# Side-chain changes in a nanobody designed against IbaG

The target is the bacterial acid stress protein IbaG.

Target sequence: MSIGTAEIERLITEAIPGAEVNADTDDGHHYTAVVVAEAFRGKSRVQQHQMVNAALKQVLDSGELHALALKTNAPE

Starting nanobody, numbered sequentially along the chain: QVQLQESGGGLVQPGGSLRLSCAASGDTVSKYNMGWYRQSPGKQRELVATIFSSGVTFHVYSVKGRFTISRENAKNAWYLQMNSLKPEDTGVYYCHAKETGGPSSWGQGTQVTVSS

The predicted pose of the binder on its target:
Amino acid sequence: MSIGTAEIERLITEAIPGAEVNADTDDGHHYTAVVVAEAFRGKSRVQQHQMVNAALKQVLDSGELHALALKTNAPE
Amino acid sequence: QVQLQESGGGLVQPGGSLRLSCAASGDTVSKYNMGWYRQSPGKQRELVATIFSSGVTFHVYSVKGRFTISRENAKNAWYLQMNSLKPEDTGVYYCHAKETGGPSSWGQGTQVTVSS
């Protein structure tokens, strides 16, 4: 079961207002998402990834998304 | 649907520089989030840098300070300035563009070889 990049981008943007999100996949199974958000400022990489994973919790728990590599930062 | 064509690759010595171009046709670059990816032999394609339609940029740690992604709306193109090149930067470099929530477009790739 595959979720698609558009849904990943939508879920992150809804949970983290103002985030710049670009998700990509070559095979519909292994995803990379770049997420840049002011809300990440001052947070560790682990905390930033936890925020994104929380936004995606439902699709991670259901198995619709099972392989996600994150790249996160604050703007600048 | 935007179409993408990379250029500017080549053979260069370690410490050298190259500038990659990604020319877009069929649509306007300012609408797109764009990324440069590279693929070395025997490895998976990996992200190098992203520039969002807003102008916000992201560079992966291994290239930060050496590579700079940019966009020139007047030329309808994106660029990757690559300085202080290392042998591990060798690979095929691809441009990728999509609007948020939209479909992906990929270029055909341009070879970069960094060798003594």

Every structure and outcome described here comes from computational prediction, not from measurement.

## CDR3 beside the target helix

The first step, p.Thr100Ser in CDR3, gives a better predicted binder. The binder's Thr100 rests against Glu9 in a target helix, whereas serine only grazes it, and the binder's Lys98 gains a hydrogen bond to target Asn22. Removing threonine's branch near the backbone may let the loop settle more comfortably. This design becomes the parent, the best so far and the one on which further changes are made.

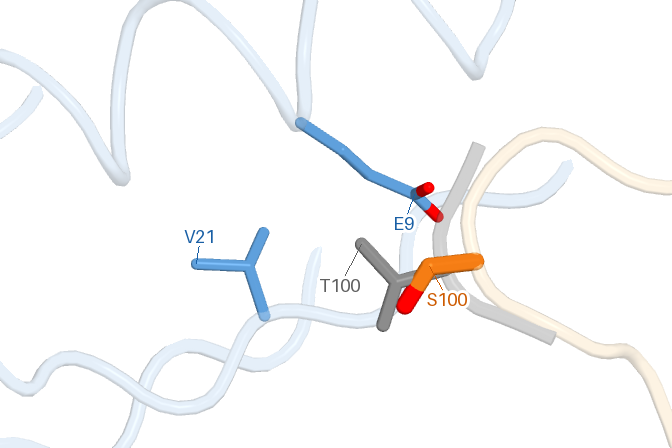
The p.Thr100Ser change beside target Glu9 and Val21, with the old side chain in gray, the new in orange and target residues in blue. Only one of the repeated predictions is pictured each time, with dashes for its possible hydrogen bonds; the text counts only contacts that most of the models share.

## CDR2, CDR3 and the target strands

Combining p.Phe52Asn and p.Phe58Asp in CDR2 with p.His96Glu and p.Ser100His in CDR3 yields a much poorer predicted binder. No reliable complex emerges, so only the parent's contacts offer clues. There, both phenylalanines cover target Val34 and Val36, and His96 hydrogen-bonds to target Asp24. Uncovering the valines and setting acid against acid could both be costly, but the effects cannot be separated.

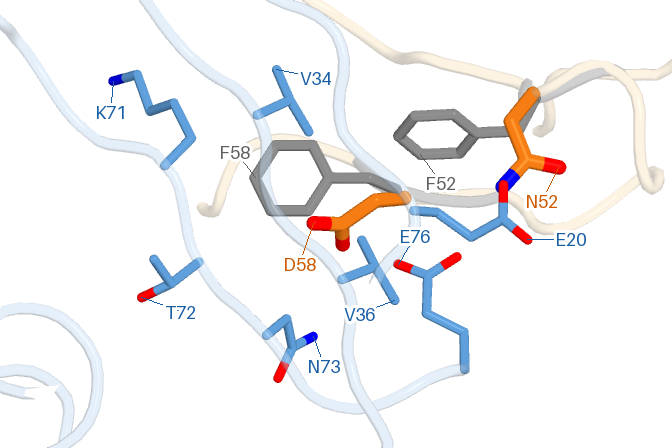
The p.Phe58Asp and p.Phe52Asn changes, laid onto the parent's pose, near target Glu20, Val34, Val36, Lys71 and Asn73.

With p.Phe52Arg alone, the design is a far poorer predicted binder. In the parent, the Phe52 ring lies across Glu20, Val21, Asn22, Val34 and Val36 on the target's strands; the variant cannot be placed with confidence. A flexible, charged side chain probably suits this partly nonpolar patch badly, despite the nearby glutamate.

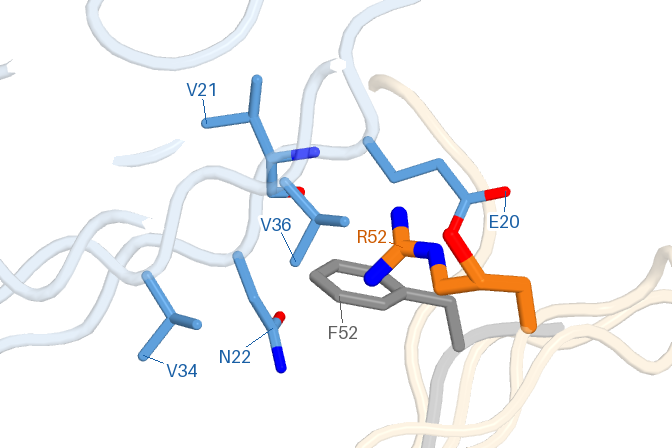
The p.Phe52Arg change among target Glu20, Val21, Asn22, Val34 and Val36.

The next step, p.Phe52Gly, also makes a much poorer predicted binder, again with no dependable position on the target. Glycine offers nothing to replace the ring's contacts and may loosen CDR2. Since it adds neither charge nor bulk, losing the ring appears damaging in itself.

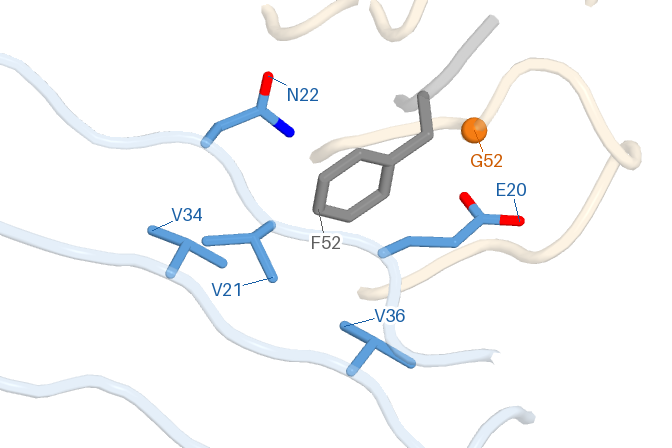
Target Glu20, Val21, Asn22, Val34 and Val36 around p.Phe52Gly.

Together, p.Ser54Asp, p.Val56Ile and p.His59Pro in CDR2 and p.Lys98Arg in CDR3 produce a far poorer predicted binder, whose placement is uncertain. In the parent, Ser54 and Val56 meet target Glu20, His59 hydrogen-bonds to target Glu76, and Lys98 forms a salt bridge with target Glu9. Aspartate might repel Glu20 and proline might disturb backbone bonding, though no single change can be blamed.

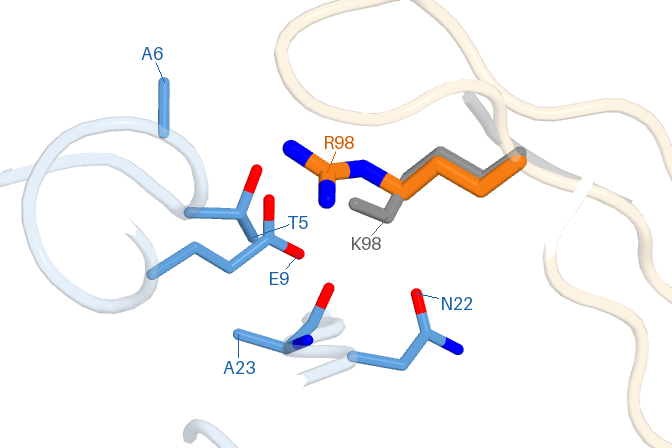
The p.Lys98Arg change, laid onto the parent's pose, with target Thr5, Ala6, Glu9, Asn22 and Ala23.

The set p.Thr50Asn, p.Phe52Ile, p.Lys98Thr and p.Gly101Arg, spanning the same loops, is likewise a much poorer predicted binder. It gives up the Phe52 ring and the Lys98 charge, and adds bulk where the binder's Gly101 backbone bonds to target Glu9; Thr50 has little contact to lose. With no trustworthy model of the complex, each change's share remains unknown.

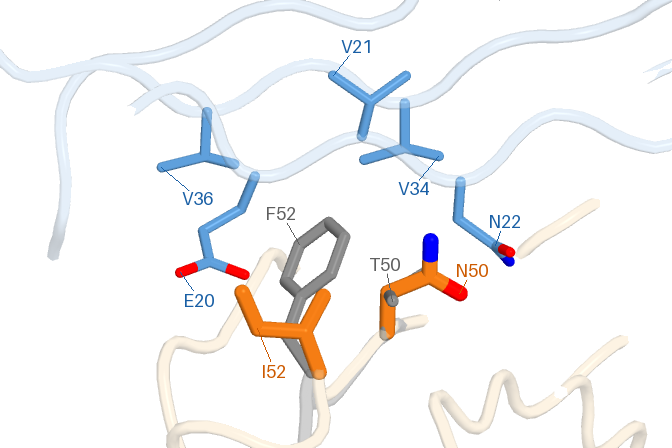
The p.Phe52Ile and p.Thr50Asn changes, laid onto the parent's pose, near target Glu20, Asn22, Val34 and Val36.

Adding a hydroxyl through p.Phe52Tyr results in a far poorer predicted binder. Tyrosine still touches target Glu20, Val21 and Val36, and hydrogen-bonds to the backbone of Glu20 and Val34. However, its ring no longer lies against target Asn22 or Val34, and the binder's Lys98 loses its bond to Asn22. New contacts from binder Leu47 to target Val34 and binder Val56 to target Pro75 do not compensate. Accommodating the hydroxyl seems to spoil the ring's fit.

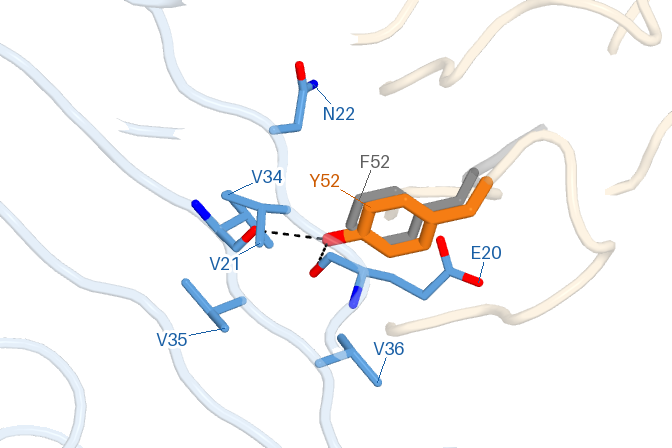
The p.Phe52Tyr change with target Glu20 to Asn22 and Val34 to Val36.

In CDR3, p.Ser100Gly leaves a comparable predicted binder, and the parent keeps serine. Either residue only brushes target Glu9, while the hydrogen bond to target Asn22 passes from the binder's Lys98 to its Asn33. This suggests that the earlier gain comes from removing threonine more than from anything serine supplies.

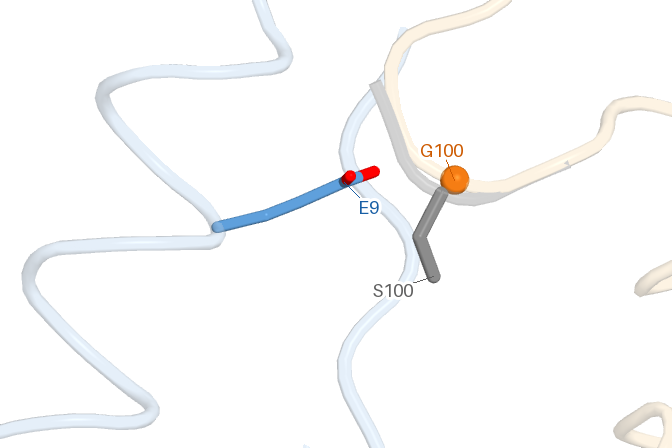
The p.Ser100Gly change next to target Glu9.

Nearby, p.Lys98Tyr makes the design a much poorer predicted binder. Lysine pairs with target Glu9 and hydrogen-bonds to Asn22 and the Ala23 backbone. Tyrosine touches Glu9 and bonds to target Asn22 and the Val21 backbone, but cannot form the salt bridge. The binder's framework gains contacts through Tyr37 and Arg45, yet its Phe52 leaves target Val34 and Val36. Both the missing charge and the disturbed CDR2 fit may contribute.

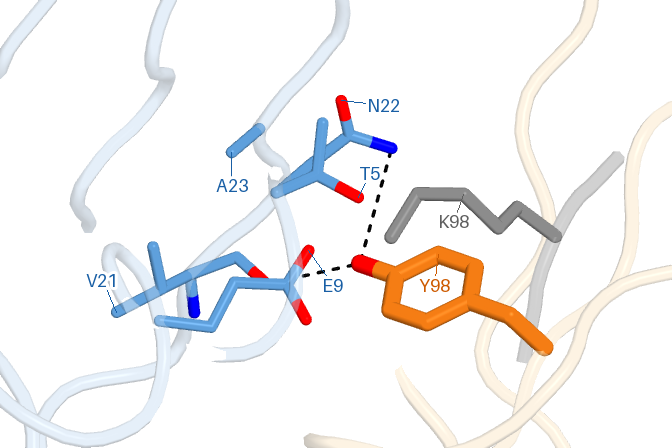
Target Thr5, Glu9, Val21, Asn22 and Ala23 around p.Lys98Tyr.

## The strand face and its margins

A poorer predicted binder follows from p.Val56Ser in CDR2. Valine sits against target Glu20 and Val36; serine trades that for a hydrogen bond to Glu20, and the binder's Phe58 also loses Val36. Nonpolar cover for this target valine appears to be worth more than the added polar bond.

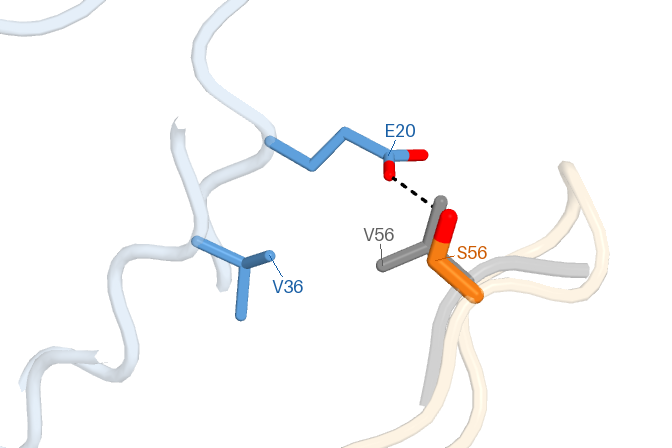
The p.Val56Ser change beside target Glu20 and Val36.

Changing all three CDRs with p.Asn33Phe, p.Thr50Met, p.Val56Asn and p.Gly101His gives a far poorer predicted binder. The binder's Met50 now meets target Asn22, which its residues 33 and 52 no longer lie against. Asn56 bonds to target Glu20 but leaves Val36, and His101 lacks glycine's backbone bond to target Glu9. The salt bridge from framework Arg45 to target Asp26 also disappears. These losses cannot be assigned to one change.

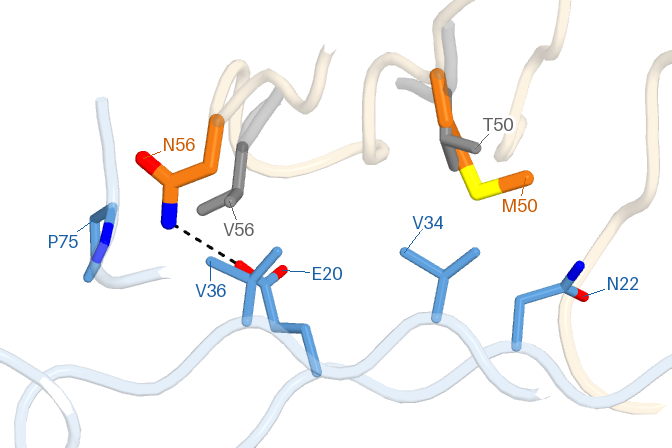
The p.Val56Asn and p.Thr50Met changes with target Glu20, Asn22, Val34, Val36 and Pro75.

The variant carrying p.Asn33Asp, p.Thr57Ile, p.Phe58Asp and p.Ser100Gly is a much poorer predicted binder, and no convincing complex is obtained. In the parent, Asn33 touches target Asn22, Thr57 bonds to target Glu76, and Phe58 spans target Val34, Val36, Lys71 and Asn73. Gly100 is tolerated alone, so suspicion falls on the others, perhaps because they bring negative charge to an already acidic face.

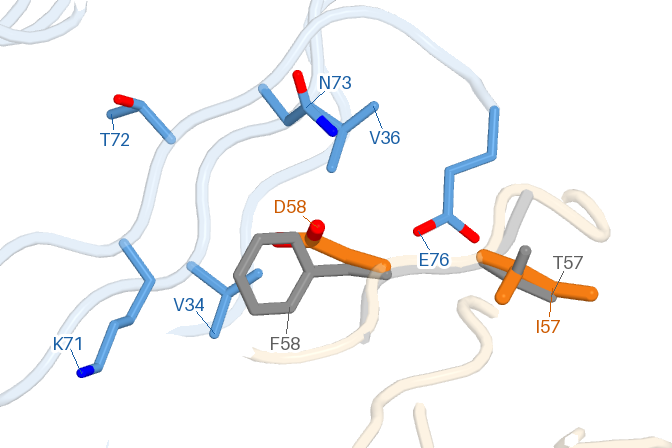
The p.Phe58Asp and p.Thr57Ile changes, laid onto the parent's pose, near target Val34, Val36, Lys71, Asn73 and Glu76.

After p.His59Lys in CDR2, the design is neither a better nor a poorer predicted binder, and histidine stays. Histidine bonds to target Glu76 through backbone and side chain, whereas lysine scarcely reaches it, and the binder's Thr57 loses its bond there too. These bonds seem dispensable, possibly because Glu76 lies at a mobile chain end.

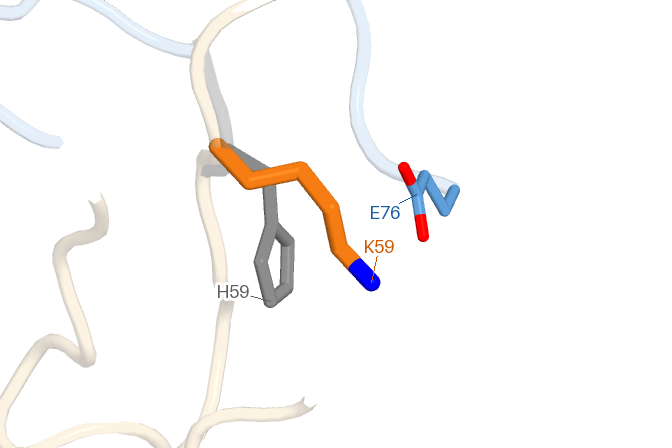
The p.His59Lys change beside target Glu76.

Also in CDR2, p.Ser54Arg yields a similar predicted binder and is not carried forward. Serine's hydrogen bond to target Glu20 becomes a salt bridge with close side-chain contact, while the binder's Lys98 loses its bond to target Asn22. That loss, or the cost of ordering a long side chain, may offset the charge pairing.

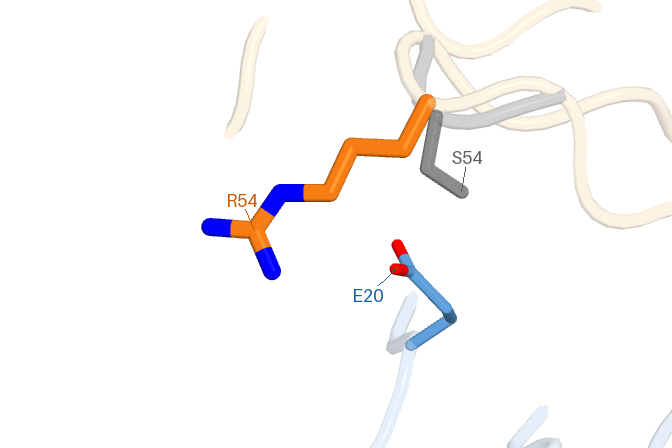
The p.Ser54Arg change next to target Glu20.

With p.Phe52His, the nanobody is a far poorer predicted binder. Histidine bonds to target Glu20 and the Val21 backbone but gives up Asn22, Val34 and Val36. CDR3 contacts shift as well: Ser100 gains a bond to target Glu9 and Gly101 loses its own. Taken with tyrosine, this suggests that aromaticity is insufficient and that phenylalanine's size and nonpolar character matter.

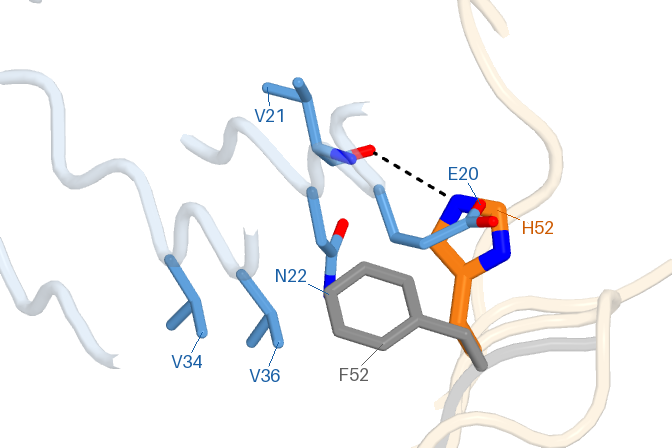
The p.Phe52His change among target Glu20, Val21, Asn22, Val34 and Val36.

## CDR3 and the target's acidic residues

The change p.Ser104His, late in CDR3, gives a better predicted binder and becomes part of the parent. Histidine preserves serine's hydrogen bond to target Asp24 while also lying against Asp24 and Asp26, where a strand runs into a loop. Elsewhere, binder Ser100 gains a bond to target Glu9 and binder Lys98 loses its bond to target Asn22. The larger polar ring plausibly helps by extending contact over the acidic patch.

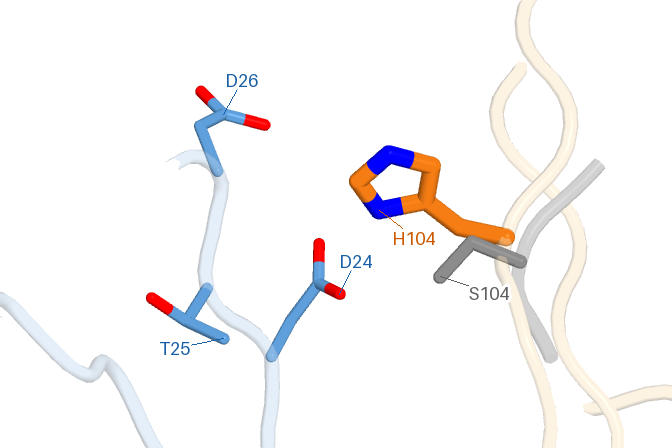
The p.Ser104His change with target Asp24, Thr25 and Asp26.

On this new parent, p.Ser100Arg produces a roughly equivalent predicted binder, so serine remains. Arginine drops the hydrogen bond to target Glu9 and only skims Glu9 and Thr13, forming no salt bridge. Like glycine, it suggests that this position tolerates quite different residues that lack threonine's branch.

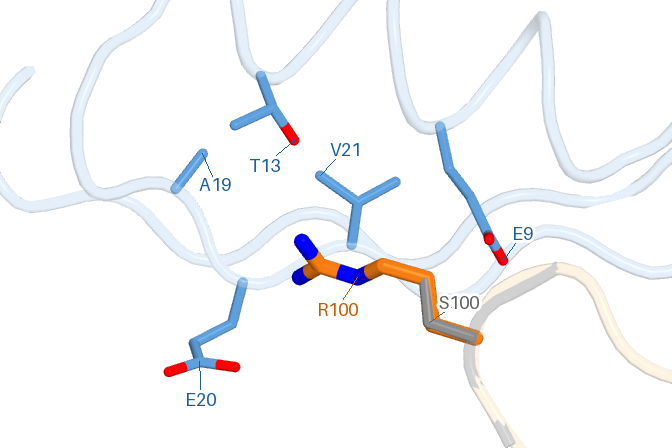
Target Glu9, Thr13, Ala19, Glu20 and Val21 around p.Ser100Arg.

## CDR1, CDR2 and the target's C-terminal segment

In CDR1, p.Lys31Asn makes a poorer predicted binder and is set aside. Neither residue holds a lasting contact with the target, and the binder's His104 even gains a hydrogen bond to target Asp26. The contacts do not explain this result.

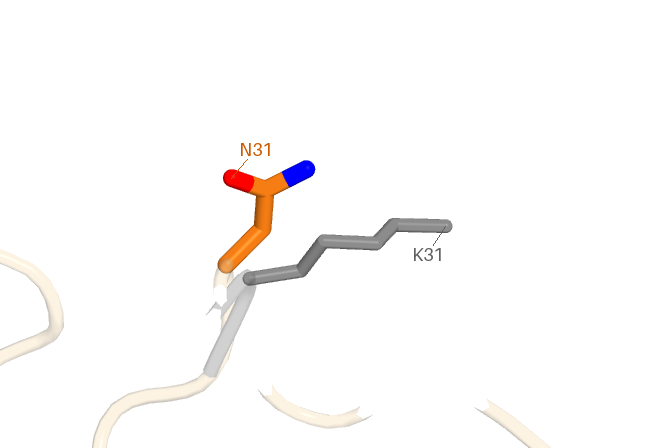
The p.Lys31Asn change, with no target residue close enough to be drawn.

Joining p.Thr28Ile and p.Lys31Asn in CDR1 with p.Thr57Tyr and p.Phe58Asn in CDR2 creates a better predicted binder, and all four are kept. Neither CDR1 position engages the target steadily, before or after. Where Thr57 hydrogen-bonds to target Glu76, Tyr57 lies against it and pairs with it backbone to backbone. Asn58 gives up phenylalanine's contacts with target Val34, Val36 and Lys71, but bonds to Asn73 and the Ala74 backbone. The binder's Leu47 and Thr50 now cover Val34 as its Phe52 withdraws from that residue, and its His59 settles against Glu76.

A closer fit along the target's C-terminal segment is a plausible cause, but no change can be credited individually. Asn31, unfavorable alone, may simply be carried along.

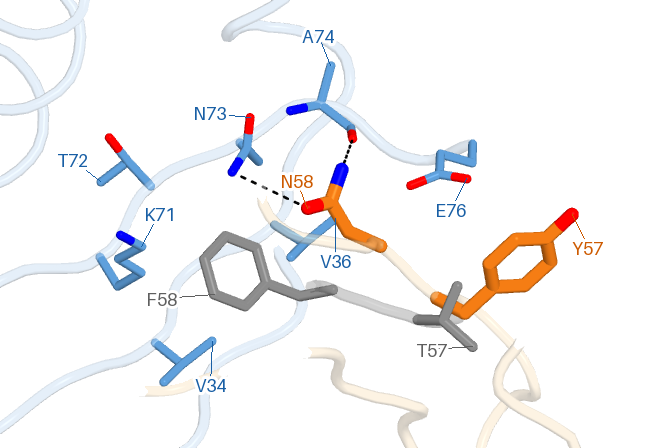
The p.Phe58Asn and p.Thr57Tyr changes with target Val34, Val36, Lys71 to Ala74, and Glu76.

## The interface as a whole

The best design carries p.Thr28Ile, p.Lys31Asn, p.Thr57Tyr, p.Phe58Asn, p.Thr100Ser and p.Ser104His. It is a far better predicted binder than the starting nanobody, and its interface is modelled with confidence.

Final sequence: QVQLQESGGGLVQPGGSLRLSCAASGDIVSNYNMGWYRQSPGKQRELVATIFSSGVYNHVYSVKGRFTISRENAKNAWYLQMNSLKPEDTGVYYCHAKESGGPHSWGQGTQVTVSS

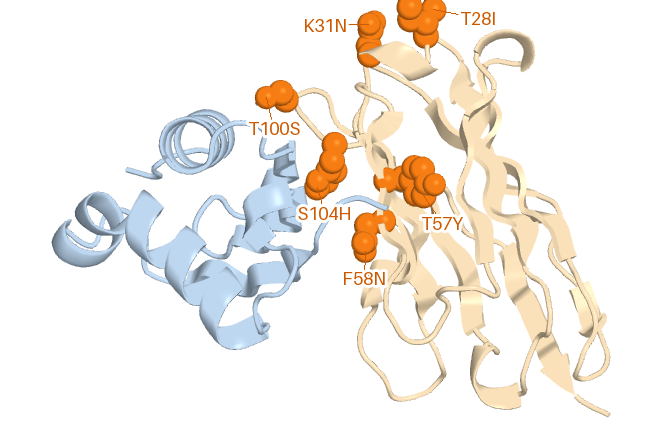
The final complex, with the target in pale blue, the binder in pale orange and side chains that differ from the start as orange spheres.

The predictions favor a nonpolar center on the target's strands, surrounded by polar contacts. The clearest preference is for binder Phe52, over target Glu20 to Asn22 and Val36, supported by a nonpolar side chain such as valine at 56. In CDR3, they favor Lys98 paired with target Glu9, and histidine at 104 against target Asp24 and Asp26. The binder's His96 and Gly101 also bond to this acidic surface, although neither is tested alone. Along target Asn73 to Glu76, binder Tyr57 and Asn58 are favored as part of a combination that bonds to the target backbone.

Binder positions 54, 59 and 100 allow more freedom, although threonine at 100 is less favorable and added positive charge brings no clear predicted gain at any of them. The changes to avoid are replacing Phe52, even with tyrosine or histidine, exchanging the Lys98 salt bridge for bulk, and trading nonpolar contact at 56 for a hydrogen bond. New acidic side chains facing the target also appear unfavorable, though that evidence comes only from combined changes.